A small, acidic protein surface poses a twofold chemical problem: a binder must cover the exposed hydrocarbon while leaving the nearby carboxylates either solvated or paired. The surface here belonged to an acyl carrier protein from Kitasatospora, and the binder was a helical minibinder of 68 residues.

Target sequence: MSDTYERLAALLVEKFDTGPATLNDQTTFAELDFDSLAIIELFVTIQEQWHVPLDDAQAQTDLTLGQLVSLVDRFDVDDPTR

Starting binder: SRPLEEKAALIELIERIIEEYPSLSPEEQKIAKETARAYFAALGEVVGPNDPEVLAAGKTFVRVVKAN

The two are predicted to dock like this:
Amino acid sequence: MSDTYERLAALLVEKFDTGPATLNDQTTFAELDFDSLAIIELFVTIQEQWHVPLDDAQAQTDLTLGQLVSLVDRFDVDDPTR
Amino acid sequence: SRPLEEKAALIELIERIIEEYPSLSPEEQKIAKETARAYFAALGEVVGPNDPEVLAAGKTFVRVVKAN
């Protein structure tokens, strides 16, 4: 598991009332009972607290945890200051 | 069209919640969040969750909630 996945899992448990025992990279946000507002809230939280400019159009409930990790990690890979 | 009228009405209701939210008590804010959530669910049924105006309204609402 990546550091980003671990950060995401911790955020979901702490801030989004998600049970920790069943999370994996194939879990969808729909399976976690996220509605459209919850996924938007998650995206805003990541954008503001992690300083990652996620594209709001990707805020879909059929997204998996692994897919969100990949979206976040694209900015870490593409950041020339690192 | 009918979906555009429903969208506009729901967005107007959400915008009123956003405007009032900072002046609400903590209990009123809890109710306002529940109400807004219902309006966003209705918007998703009308136009889908990826509509640019729905995403913009959702982002504004979330930021107002986080600031208050």
């Amino acid at each position: 598991m990546s550091d980003t996945y671990e950060r995401l899992a911790a955020l979901l448990v702490e801030k989004f009332d998600t049970g920790p025992a069943t999370l994996n990279d194939q879990t969808t946000f729909a399976e976690l009972d996220f509605d459209s507002l919850a996924i938007i809230e998650l995206f805003v939280t990541i954008q503001e607290q992690w300083h990652v400019p996620l594209d709001d159009a990707q805020a879909q409930t059929d997204l998996t945890l692994g897919q969100l990790v990949s979206l976040v990690d694209r900015f870490d890979v593409d950041d020339p200051t690192r | 069209s009918r979906p555009l009228e429903e969208k506009a009405a729901l967005i107007e209701l959400i915008e009123r919640i956003i405007e009032e939210y900072p002046s609400l008590s903590p209990e009123e804010q809890k109710i306002a969040k529940e109400t807004a959530r219902a309006y966003f669910a209705a918007l998703g049924e009308v136009v889908g969750p990826n509509d640019p105006e729905v995403l913009a309204a959702g982002k504004t609402f979330v930021r107002v909630v986080k600031a208050n």

All structures and binding effects described here were computed, not measured. Each trial edited the baseline, meaning the best design so far. Residues belong to the binder unless marked as the target's.

Trial 1 made I11L in helix 1, where I11 had no steady contact with the target. The variant showed essentially unchanged predicted binding and was not kept. L11 made no steady contact either, consistent with a conservative swap away from the interface.

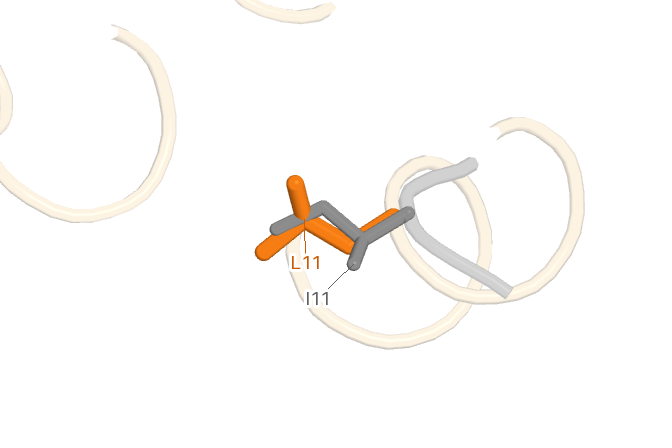
I11L, with no target residue near enough to draw; close-ups show old side chains in gray, new ones in orange and target residues in blue. These views use one predicted model apiece and draw its polar contacts as dashes; the text goes by what most predictions agree on, which may be fewer bonds.

Trial 2 made G58A in helix 3, where G58 only grazed target L37 and I40. Taken alone, the variant was predicted to bind more tightly, and it became the baseline. A58 packed against both residues. Elsewhere, R37 gained a salt bridge to target E41, P49 gained a backbone hydrogen bond to target S36 and contact with target T61, and R63 lost its bridge to target E48. The added methyl probably filled a hydrophobic gap and steadied the helix.

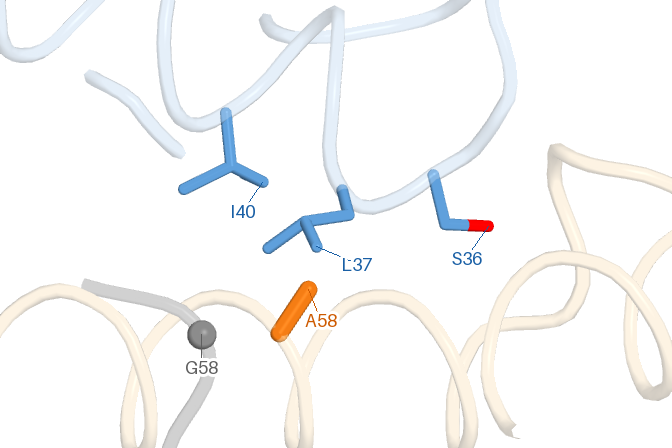
G58A beside target S36, L37 and I40.

Trial 3 combined A58I and R63G in helix 3. A58 had rested on target L37 and I40, and R63 had paired with target D56. With these edits, predicted affinity fell sharply, and the baseline stood. I58 touched target S36, L37 and I40, G63 had no steady partner, and F40, P49 and N50 lost contacts. Isoleucine may have crowded the interface, or glycine loosened the helix.

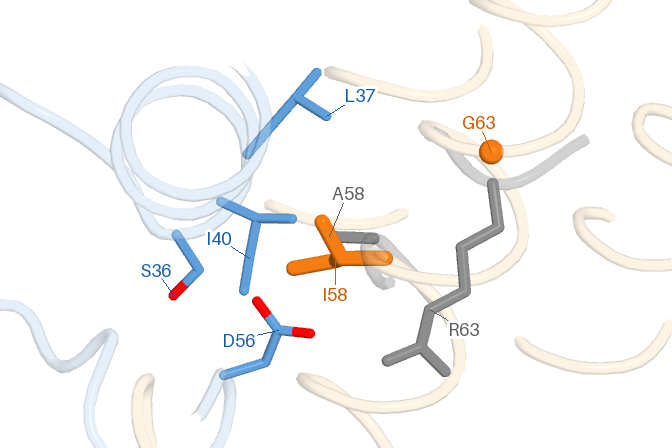
A58I and R63G with target S36, L37, I40 and D56.

Trial 4 made L55A in helix 3, where L55 lay against target S36 and I40. Due to this edit, the modelled interaction was severely undermined, so leucine stayed. A55 held neither contact, suggesting that a methyl was too short to cover this patch.

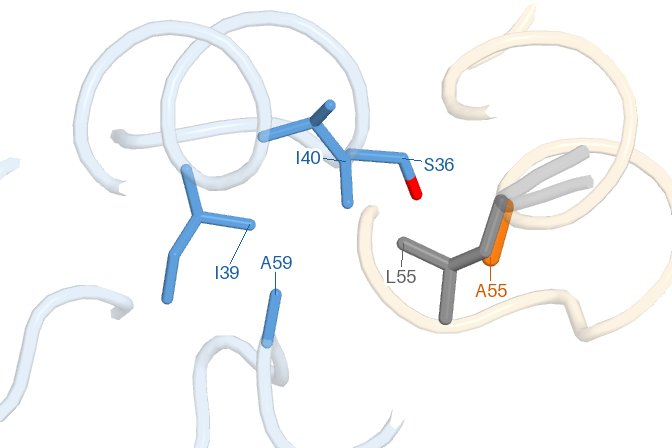
L55A near target S36, I39, I40 and A59.

Trial 5 combined P49N, V54Q and V62N. Loop residue P49 had contacted target D35, S36 and T61; in helix 3, V54 had brushed target S36, and V62 had covered target I40 and V44. Once the edits were in the sequence, expected affinity was much lower, and they were dropped. N49 retained only target D35, Q54 packed against target S36, and N62 retained only target I40. Losing proline's rigidity or putting an amide against hydrocarbon could each have contributed.

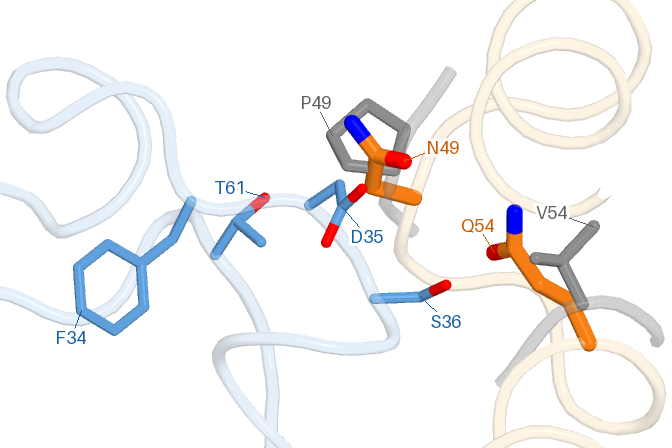
P49N and V54Q with target F34, D35, S36 and T61.

Trial 6 combined N50Q, L55P and R63Y. Loop residue N50 had touched target Q60 and hydrogen-bonded to target T61, L55 had covered target S36 and I40, and R63 had bridged to target D56. The variant showed reduced predicted binding and was set aside. In a shifted pose, Q50 lost the hydrogen bonds, P55 met target I40 and D56, and Y63 touched target V44 and hydrogen-bonded to target E48. Proline may have distorted helix 3, and glutamine may have been too long for the loop's bonds.

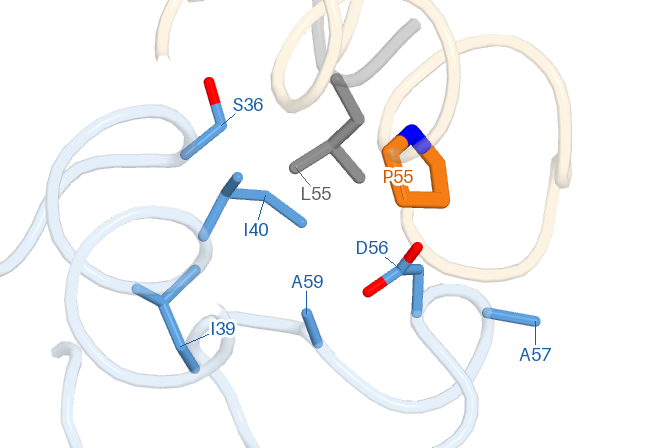
L55P amid target S36, I39, I40, D56, A57 and A59.

Trial 7 paired P49L with V62S. P49 had engaged target D35, S36 and T61, and V62 target I40 and V44. Taken together, the edits were predicted to make binding far weaker, and neither was kept. No reliable bound arrangement emerged, so new contacts could not be assigned. A looser loop and lost hydrophobic cover were plausible causes.

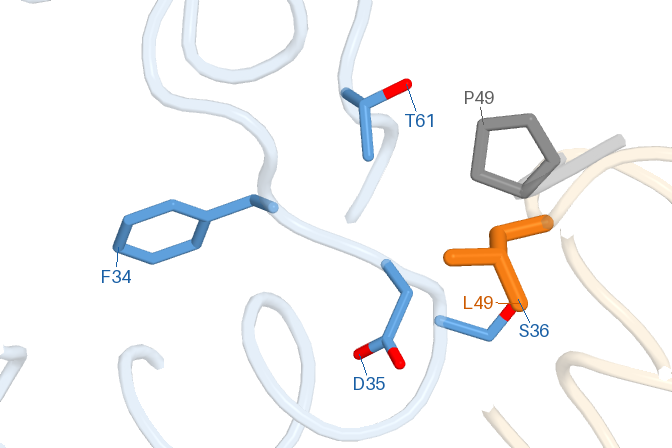
P49L laid onto the baseline's pose, with target F34, D35, S36 and T61.

Trial 8 paired F40K in helix 2 with F61L in helix 3. Both phenylalanines had leaned on target L37. With these edits, computed affinity fell steeply, and the baseline stood. The binder shifted: K40 met target I40, L61 stayed on target L37, and R37 exchanged target L37 and E41 for D35. The aromatic pair probably helped seat the binder around the target's leucine, though neither edit was tested alone.

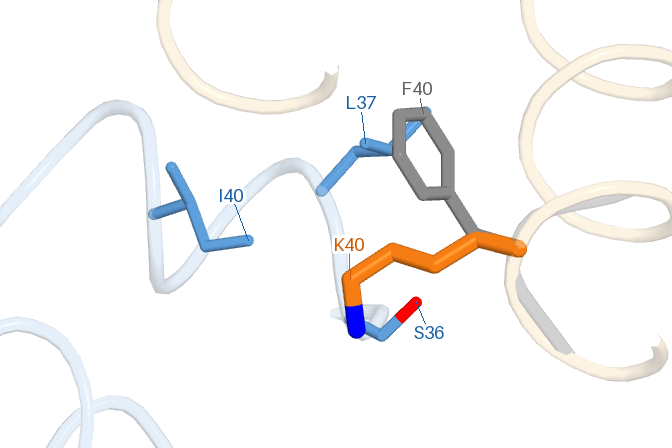
F40K, with the old binder laid onto the new pose, beside target S36, L37 and I40.

Trial 9 paired K33R with K66R. K33 in helix 2 had no steady target partner, while K66 in helix 3 formed a salt bridge with target E48. Due to these edits, the modelled interaction was reinforced, and both entered the baseline. R33 stayed out of contact. R66 kept the bridge, lay against target V44 and hydrogen-bonded to target T45. Arginine's reach and extra hydrogen-bond donors offered a likely explanation, although a contribution from K33R could not be excluded.

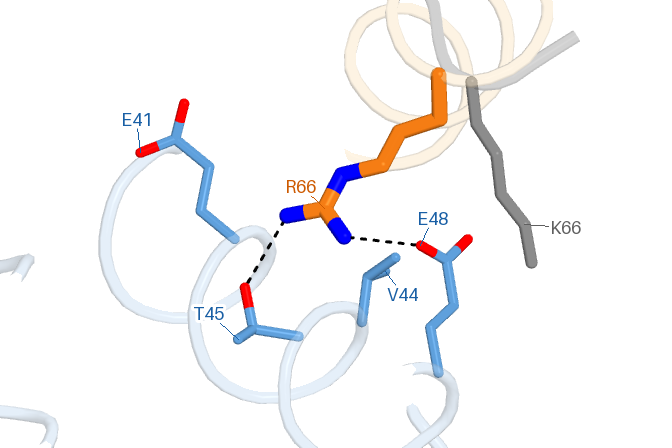
K66R with target E41, V44, T45 and E48.

Trial 10 combined A41K, N50Q and V62F. A41 in helix 2 had skimmed target D35, N50 had held target Q60 and T61, and V62 had sat on target I40, E41 and V44. Once the edits were in, predicted affinity was far lower, and they were discarded. The pose moved, K41 found no steady partner, Q50 lost the hydrogen bonds, and F62 lay on target L37 and E41. P49 also lost its contacts. The bulky ring may have displaced the binder, or the longer amide unsettled the loop.

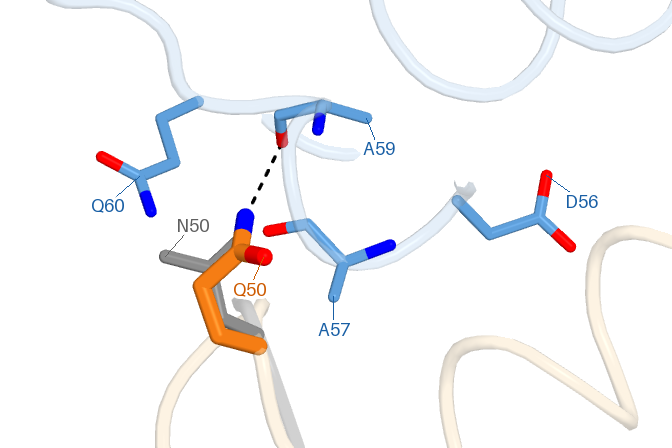
N50Q, with the old binder laid onto the new pose, near target D56, A57, A59 and Q60.

Trial 11 combined A41V, L55A and V62K. A41 had grazed target D35, L55 had covered target S36 and I40, and V62 had met target I40, E41 and V44. The variant showed greatly reduced predicted binding and was rejected. It could not be placed on the target with confidence. L55A had already been costly alone, and a charge at the largely nonpolar contact of position 62 may have added to the damage.

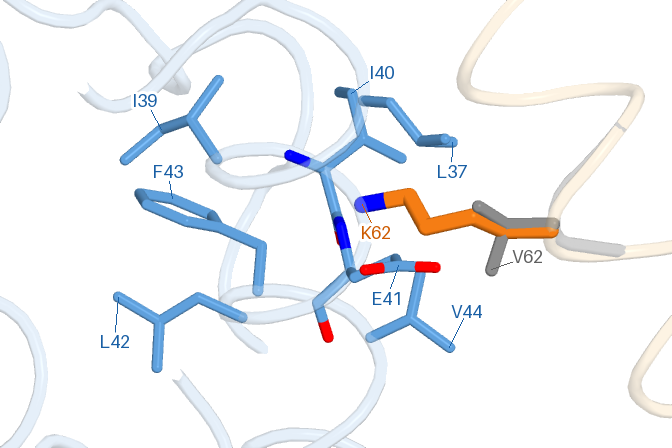
V62K laid onto the baseline's pose, with target residues including L37, I40, E41 and V44.

Trial 12 combined V54N, K59L and R66K in helix 3. V54 had brushed target S36, K59 had touched target I40 and bridged to target D56, and R66 had engaged target V44, T45 and E48. Taken as a whole, the variant was expected to bind about as tightly as the baseline, which stayed. N54 hydrogen-bonded to target S36 while P49 lost its bond there. L59 kept the packing without the bridge, and K66 retained target V44 and E48. Gains and losses may have cancelled.

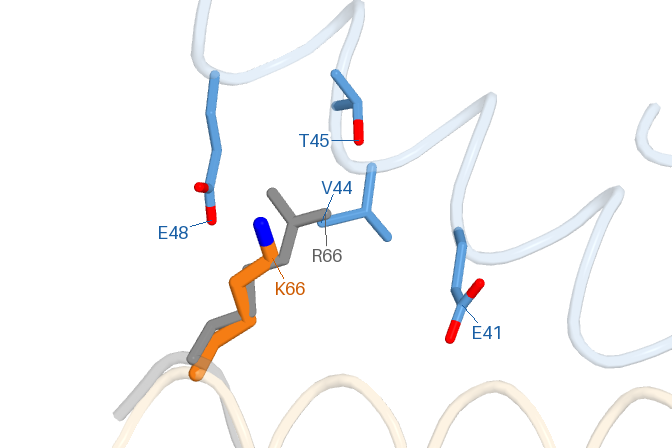
R66K beside target E41, V44, T45 and E48.

Trial 13 combined E6I, I31E and R63L. E6 in helix 1 and I31 in helix 2 had no steady target contact, whereas R63 paired with target D56. With these edits, predicted affinity rose, and all three were carried forward. None of the new residues touched the target consistently, so the contacts did not explain the gain.

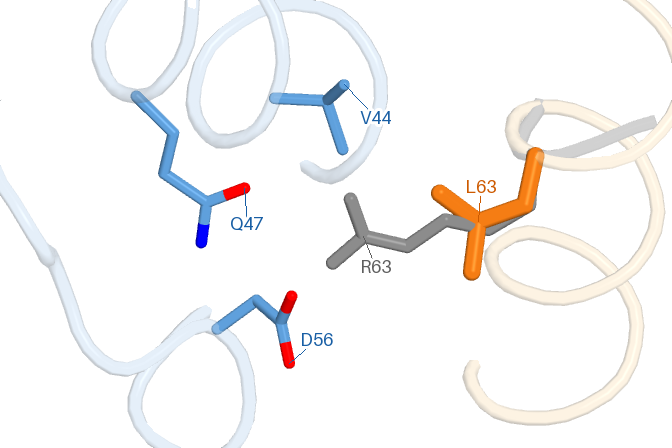
R63L with target V44, Q47 and D56.

Trial 14 made L55I, where leucine rested on target S36 and I40. Due to this edit, the computed interaction was strongly undermined, and leucine was retained. I55 touched the same residues, and K59 gained contact with target I40, leaving the loss unexplained by contacts. Branching closer to the backbone may have suited the helix or the local shape less well.

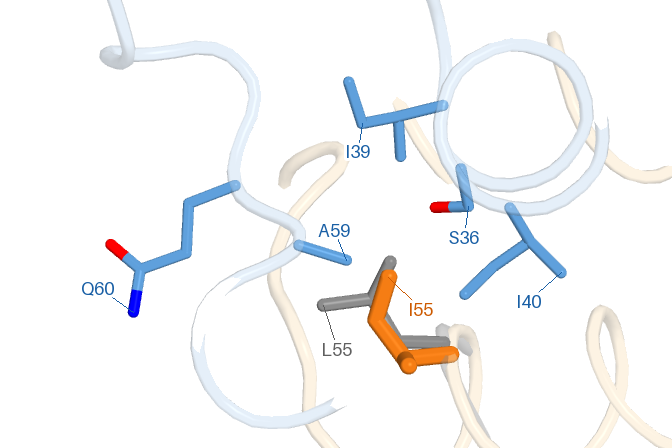
L55I among target S36, I39, I40, A59 and Q60.

Trial 15 made K59R, where lysine formed a salt bridge with target D56. Once it was in the sequence, expected affinity was about unchanged, and the baseline stood. R59 kept the bridge, hydrogen-bonded to the backbone of target D56 and reached target I40. The cost of ordering and desolvating arginine may have offset these additions.

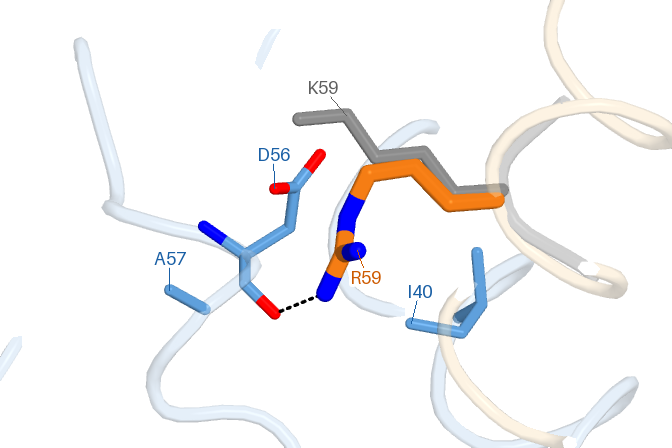
K59R near target I40, D56 and A57.

Trial 16 paired P49E with P52L. P49 had contacted target D35, S36 and T61, while P52, early in helix 3, had no steady partner. The variant showed much weaker predicted binding and was not kept. E49 only skimmed target S36 and T61, L52 met target A57, and L55 and A58 lost some packing. Removing two prolines may have loosened this region, and glutamate may have been repelled by target D35.

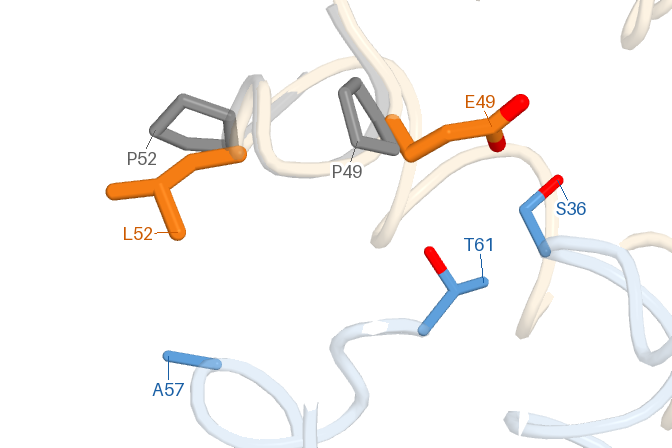
P49E and P52L, with the old binder laid onto the new pose, beside target S36, A57 and T61.

The best design overall came from trial 13 and carried E6I, I31E, K33R, G58A, R63L and K66R. It was predicted to bind far better than the starting binder, with a confidently modelled interface.

Final binder: SRPLEIKAALIELIERIIEEYPSLSPEEQKEARETARAYFAALGEVVGPNDPEVLAAAKTFVLVVRAN

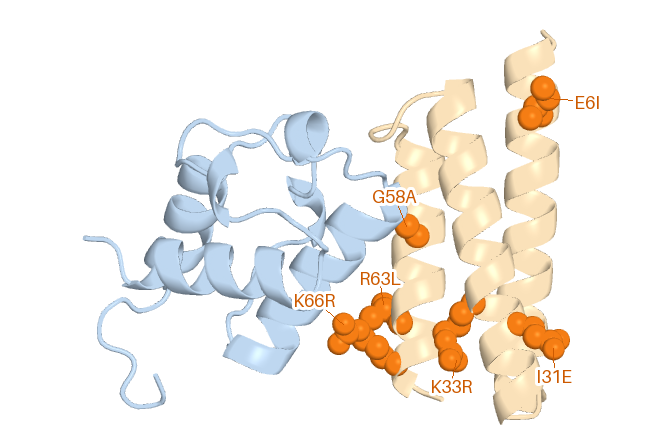
The final complex, with the target in pale blue, the binder in pale orange and side chains that differ from the start as orange spheres.

For this target, the predictions favored a closely fitted nonpolar cover over target L37, I40 and V44. Single edits gave the clearest evidence: alanine over glycine at binder position 58, and leucine over alanine or isoleucine at 55. Combined edits, less conclusively, supported keeping V62, the aromatic F40 and F61, and the loop pair P49 and N50 against target D35, S36, Q60 and T61. At the rim, the preferred design used R66 to reach target T45 and E48. Position 59 accepted lysine or arginine opposite target D56, and the salt bridge from 63 appeared dispensable. The predictions disfavored variants that put bulk at 58, proline at 55, or a polar, charged or aromatic side chain at 62, and those that replaced the aromatic pair or either loop residue.